Mutating a nanobody against a bacterial nucleotidyl transferase domain

The target is a bacterial polymerase nucleotidyl transferase domain-containing protein: MNREKLVSTIKEILQSAGVKKAYLFGSFARDEKKYHDIDIAIKPPKEFSLLDLAHLENVLEGKTKKKIDLGTIDSIHPLVKQYARKDFVALL

The starting binder is a nanobody (VHH): QVQLVESGGGLVQVGGSLRLSCVVSGSIAFIPNMGWYRQAPGKRREMVADIDILGIAEYAGSVKGRFTISRDNAKKTSYLQMNNVKPEDTGVYYCRLEARGVYWGQGTQVTVSS

The predicted pose of the binder on its target:
């Protein structure tokens, strides 16, 4: 699956799950040829639990066949958040 | 508490059409799969149609080309459009969803008459 199809698949799944704000970050967002996983930060929909987040991550991995690191924007540690924001690429 | 509310069942003439709806309510945020099963008298419950979160649908061979499943993710609702119905489509139709568990509706009766 090429990068364009990969990004569109991720967008579609996130939208279908009710996510309205999401960002890529890390090496994949920087368009590096070699990356270990795809880092995604979302603003979770209302009533989204940690179990729902883990389930969404599993669905993303199943559909993309890539390792996904899914987290919420508000739960990112302040120091990590500052560095990660420089890499943020809007998905939604 | 998750609740599935089915509607649209009833009596329909051979060759006619009917639209079933299943509205999901309660605390459920993410539904990867939604579907419809049916059970005729004296038969096992069988898959009719399934639709995943990307909108990709699968159908039982006996309904392919006549039935269409769709979903509205914002409303947490699935639809089964039943066209050109046949007597063998008679049965109780069950809404099914797959989330962090499997949930079933109570069923809605569809009766095809000549």
């Amino acid at each position: 699956m090429n990068r364009e199809k990969l990004v569109s698949t991720i967008k579609e799944i996130l939208q279908s799950a009710g996510v309205k704000k999401a960002y890529l970050f890390g090496s994949f967002a920087r368009d590096e040829k070699k990356y270990h996983d795809i880092d995604i930060a979302i603003k979770p929909p209302k009533e989204f639990s940690l179990l729902d987040l883990a389930h969404l991550e599993n669905v993303l991995e199943g559909k993309t066949k890539k390792k996904i690191d899914l987290g919420t924007i508000d739960s990112i540690h302040p120091l990590v958040k500052q560095y990660a924001r420089k890499d943020f690429v809007a998905l939604l | 508490q998750v609740q599935l509310v089915e509607s649209g069942g009833g009596l329909v003439q051979v060759g006619g059409s009917l639209r079933l709806s299943c509205v999901v309510s309660g605390s459920i945020a993410f539904i990867p799969n939604m579907g419809w099963y049916r059970q005729a008298p004296g038969k096992r419950r069988e898959m009719v149609a399934d639709i995943d979160i990307l909108g990709i649908a699968e159908y039982a061979g006996s309904v392919k080309g006549r039935f269409t499943i769709s979903r509205d993710n914002a409303k947490k609702t699935s639809y089964l459009q039943m066209n050109n119905v046949k007597p063998e489509d008679t049965g109780v139709y069950y809404c099914r969803l797959e989330a962090r568990g499997v949930y079933w509706g109570q069923g809605t009766q569809v009766t095809v008459s000549s």

The target's site comprises helical residues Glu12, Ile13, Ser16, Ala17, Leu51, Asp52, His55, Leu56, Val59 and Lys63, plus loop residues Glu47, Phe48 and Ser49. Numbering is sequential along each chain and follows no antibody scheme. All structures and effects on binding described here come from computation, not experiment. Each variant is made from and compared with the reference, the best design so far.

Claim: the F30V variant, altered in CDR1, and the reference are predicted to bind about equally. True or false?

Result: False; the variant is predicted to bind worse. Binder Phe30 lies against a largely hydrophobic patch of target Ala17, His55, Leu56 and Val59. The valine variant cannot be placed reliably, perhaps because it loses the ring's broad surface.

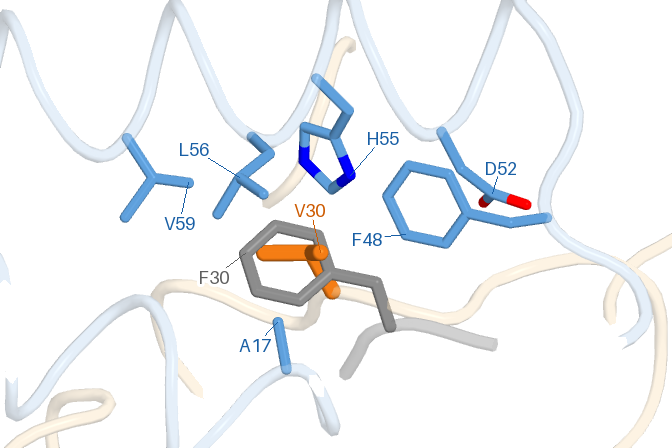
F30V near target Ala17, His55, Leu56 and Val59, with the old side chain gray, the new one orange and target residues blue. In every panel, a dashed line is a polar contact in that particular model; the text counts only contacts that most of the models share.

If P32I goes into CDR1, is the modelled complex more or less stable?

Result: Less stable. Binder Pro32 rests on target His55 and Val59, while the isoleucine variant's position is uncertain. A bulkier, branched side chain may fit poorly here.

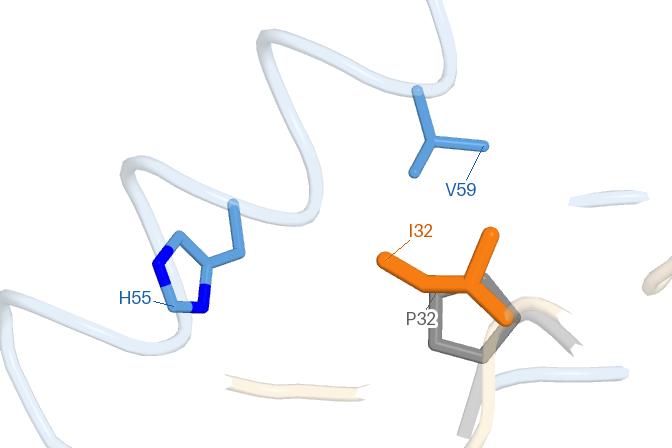
P32I beside target His55 and Val59.

Relative to the reference, is F30Q predicted to be a tighter or a looser binder?

Result: Much looser. The model gives no dependable arrangement to replace binder Phe30's contacts. A polar amide probably makes a poor partner for target Ala17, Leu56 and Val59.

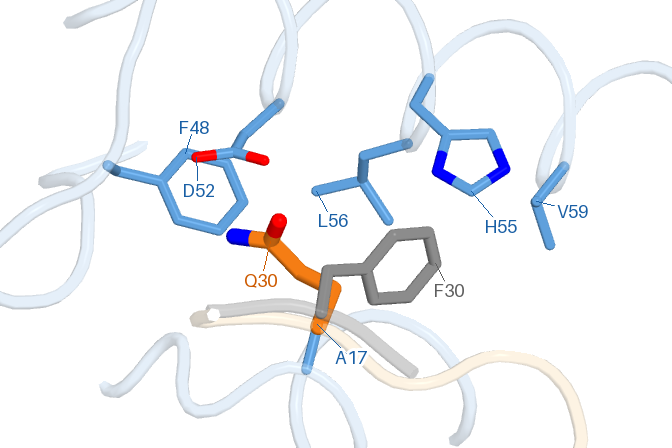
F30Q, laid onto the earlier design's pose, near target Ala17, His55, Leu56 and Val59.

Claim: R100E, in CDR3, leaves predicted binding about the same. True or false?

Result: False; predicted binding is worse. Binder Arg100 lies along target Leu51 and His55 and forms a salt bridge with target Asp52. The variant's geometry is unresolved, but glutamate would offer less packing surface and bring a negative charge toward that aspartate.

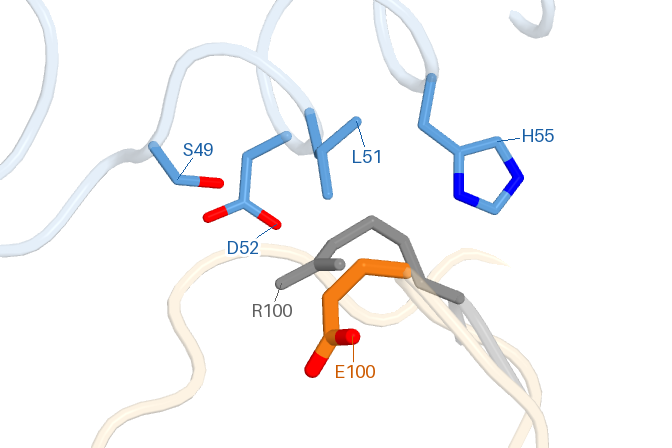
R100E near target Leu51, Asp52 and His55.

If L54F goes into CDR2, is the complex expected to be more or less stable?

Result: Far less stable. Binder Leu54 nestles against target Glu12, Ile13 and Lys63. Phenylalanine yields no trustworthy placement, suggesting that a rigid ring is too large or the wrong shape for this spot.

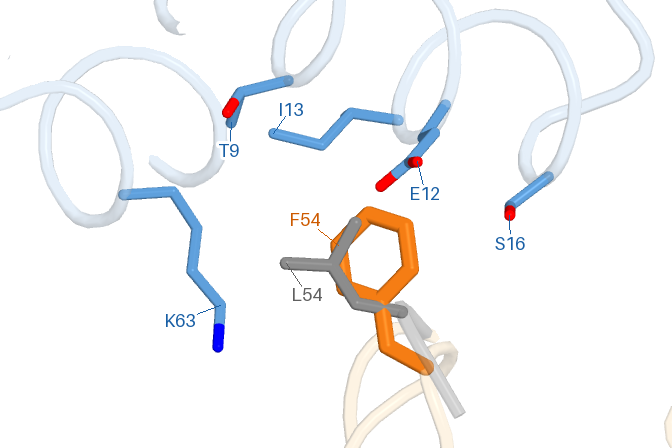
L54F near target Glu12, Ile13 and Lys63.

Is S27K, in CDR1, a tighter or a looser binder than the reference in the model?

Result: Tighter, and it becomes the reference. Serine and lysine alike only graze target Glu47. Elsewhere, binder Ala29 gains contact with target Asp52, and framework Asn73 stops packing against target Ser16. Long-range attraction to Glu47 might help, but the contacts do not clearly explain the gain.

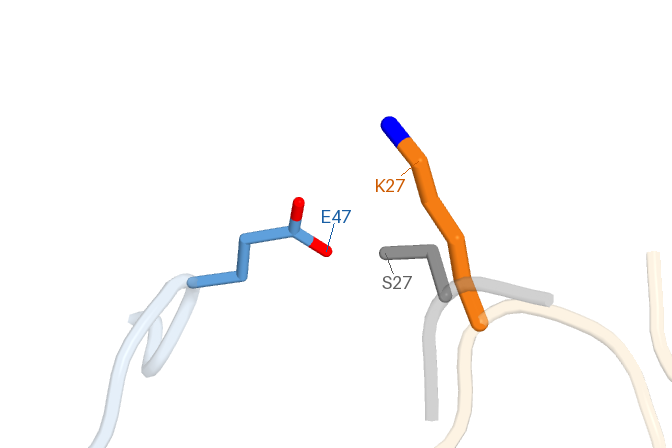
S27K beside target Glu47.

Claim: R100Y and the reference, now carrying Lys27, have about equal predicted affinity. True or false?

Result: False; the variant's predicted affinity is lower. Like arginine, binder Tyr100 packs against target Leu51, Asp52 and His55, but the salt bridge to Asp52 becomes a hydrogen bond. In this setting, the charge pair seems to be worth more.

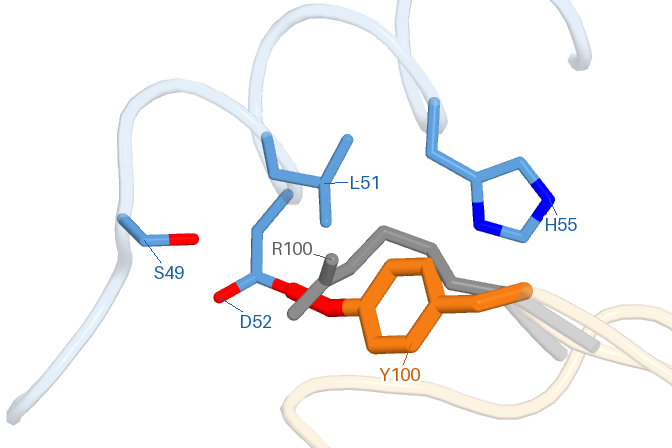
R100Y near target Leu51, Asp52 and His55.

If A29Q goes into CDR1, is the modelled complex more or less stable?

Result: Much less stable. Binder Ala29 sits against target Phe48 and Asp52, and the glutamine variant has no convincing docked position. The loop, as it sits in this reference, may lack room for a longer side chain.

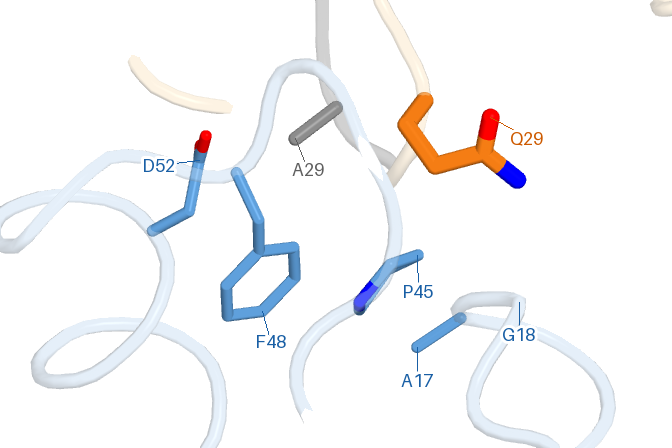
A29Q near target Phe48 and Asp52.

Relative to the reference, is the CDR2 variant I53Q expected to bind more tightly or more loosely?

Result: Far more loosely. Binder Ile53 touches target Ser16 and hydrogen bonds to it through the backbone. Glutamine could in principle keep a backbone bond, yet the variant is not placed with confidence, which points to the side chain's shape or hydrophobicity.

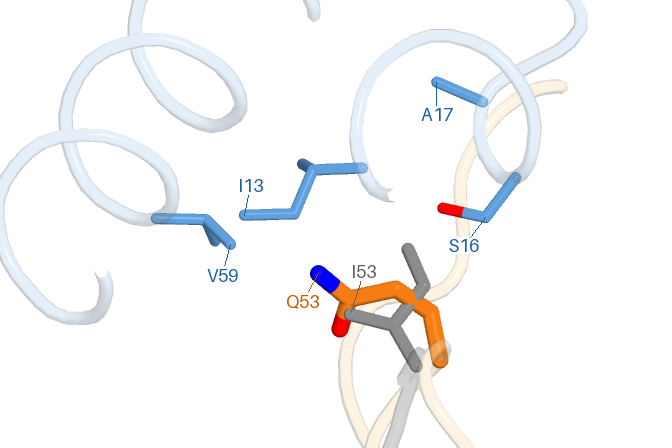
I53Q near target Ile13, Ser16 and Ala17.

Claim: the I53L variant and the reference bind about equally in the model. True or false?

Result: False; the variant is predicted to bind far worse. Leucine matches isoleucine in size and hydrophobicity, but it too leaves the binder's position uncertain. Isoleucine's branch close to the backbone may be what suits the fit at target Ser16.

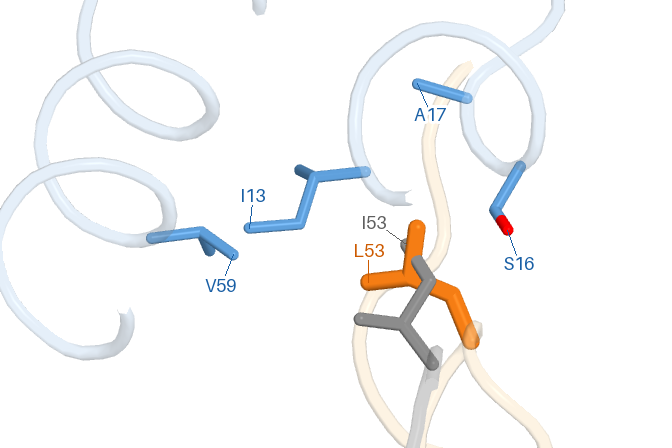
I53L near target Ile13, Ser16 and Ala17.

If R100T goes into the binder, is the predicted complex more or less stable?

Result: Far less stable, with no reliable geometry to inspect. Threonine lacks the charge for binder Arg100's salt bridge with target Asp52, and is probably too short to cover target Leu51 and His55. Since it fares worse than tyrosine, reach appears to matter too.

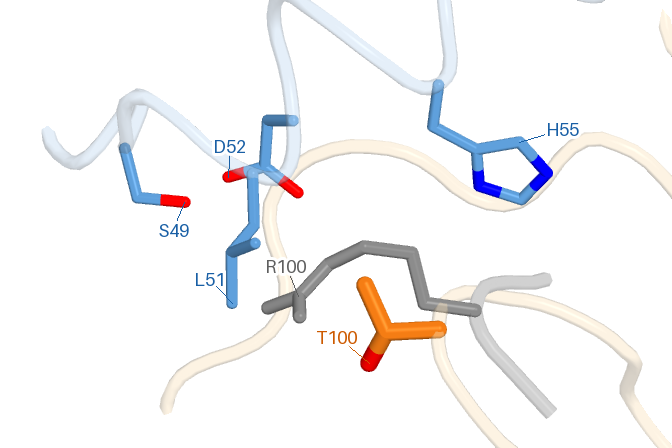
R100T near target Leu51, Asp52 and His55.

Is P32S predicted to be a tighter or a looser binder than the reference?

Result: Tighter, so Ser32 joins Lys27 in the reference. Serine gives up proline's contact with target Val59 but keeps target His55 and adds a hydrogen bond to it. The backbone of binder Ala99 now bonds to His55 too, while binder Ala29 loses contact with target Asp52 and binder Arg100 with His55. A small polar residue seems to suit this histidine better than proline or isoleucine.

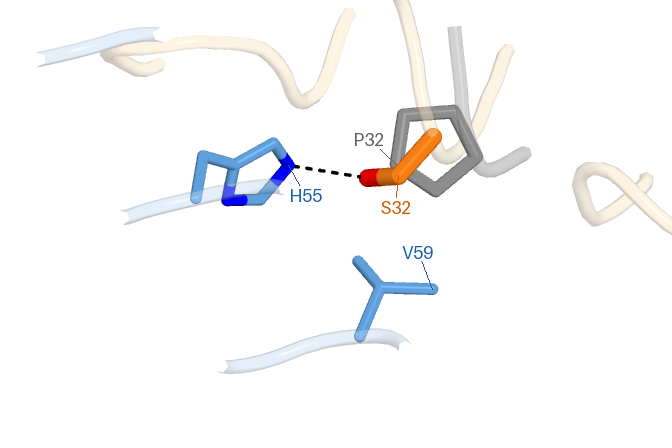
P32S beside target His55 and Val59.

Claim: with Ser32 in place, A29Q and the reference are predicted to bind about equally. True or false?

Result: True, about equally, and the reference keeps Ala29. Glutamine touches target Phe48 just as alanine does, and binder Arg100 adds packing against target Asp52. The same mutation was very costly with Pro32, so serine may let CDR1 accommodate it.

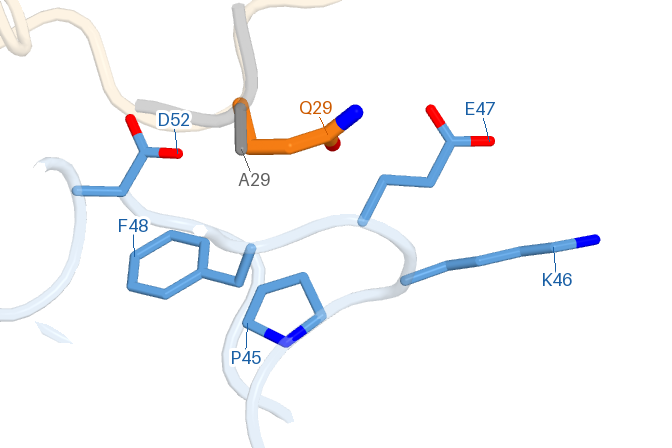
A29Q near target Glu47, Phe48 and Asp52.

If R100Y goes into this Ser32 reference, is the modelled complex more or less stable?

Result: More stable, and Tyr100 is carried forward. Arginine's contact with target Leu51 and salt bridge to target Asp52 give way to tyrosine packing against both. Binder Ala29 gains contact with target Glu47, and the backbones of binder Ala29 and Phe30 now hydrogen bond to target Asp52. Those bonds plausibly make up for the lost charge pair. Only P32S separates this variant from the earlier R100Y, so the benefit depends on position 32.

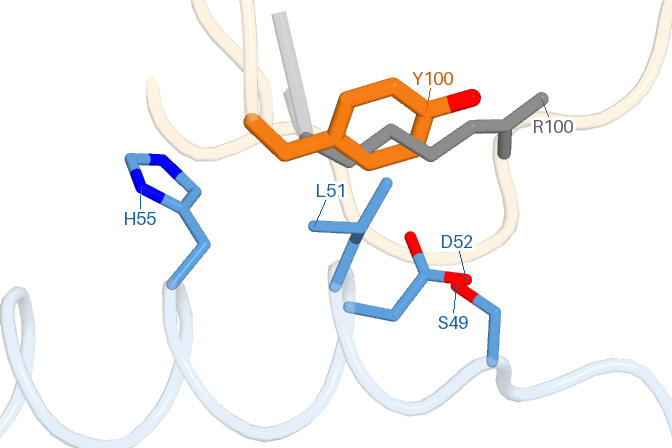
R100Y in the Ser32 binder, near target Leu51, Asp52 and His55.

Relative to the reference, is Y100F expected to be a tighter or a looser binder?

Result: Neither; predicted affinity roughly matches, and Tyr100 stays. Both rings lie against target Leu51 and Asp52, suggesting that the hydroxyl adds little.

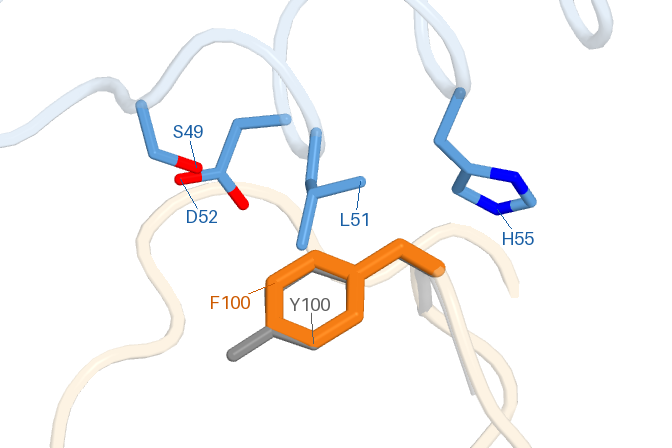
Y100F near target Leu51 and Asp52.

Claim: F30L leaves predicted binding about the same. True or false?

Result: False; predicted binding is far worse. Binder Leu30 still meets target Ala17, His55, Leu56 and Val59, but loses target Phe48 and the backbone bond to target Asp52. Binder Ala29 loses target Glu47 and trades its own bond to Asp52 for simple packing, and binder Ser32 stops packing against His55. The aromatic ring may hold the whole loop in place.

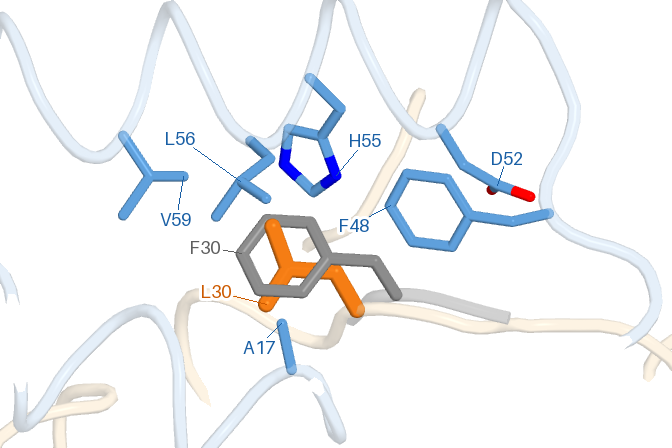
F30L near target Phe48, Asp52, His55, Leu56 and Val59.

The best design overall carries S27K, P32S and R100Y. It is predicted to bind far better than the start, with moderate confidence in the modelled interface. Its sequence is: QVQLVESGGGLVQVGGSLRLSCVVSGKIAFISNMGWYRQAPGKRREMVADIDILGIAEYAGSVKGRFTISRDNAKKTSYLQMNNVKPEDTGVYYCRLEAYGVYWGQGTQVTVSS

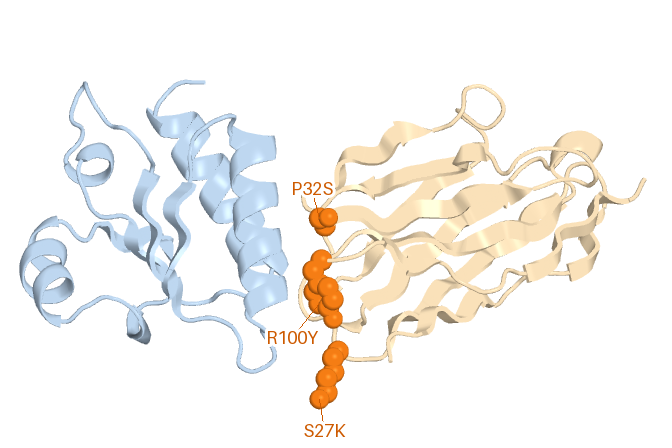
The final complex, with the target pale blue, the binder pale orange and side chains that differ from the start as orange spheres.

Against this target, the predictions favor phenylalanine at binder position 30, covering target Ala17, Phe48, His55, Leu56 and Val59, and a small hydrogen-bonding serine at 32 for target His55. With that serine present, they favor an aromatic ring at 100 against target Leu51 and Asp52, alongside CDR1 backbone bonds to that aspartate. With Pro32, arginine is preferred. Lysine at 27 helps for unclear reasons.

In CDR2, they favor keeping Ile53 against target Ile13 and Ser16, and Leu54 against target Glu12 and Ile13. Binder Asp52 forms a salt bridge with target Lys63, though no variant tests it. The predictions argue against smaller or polar residues at 30, isoleucine at 32, glutamine or even leucine at 53, phenylalanine at 54, and short or acidic residues at 100. Alanine is the safer choice at 29, where glutamine is tolerated only once Ser32 is present.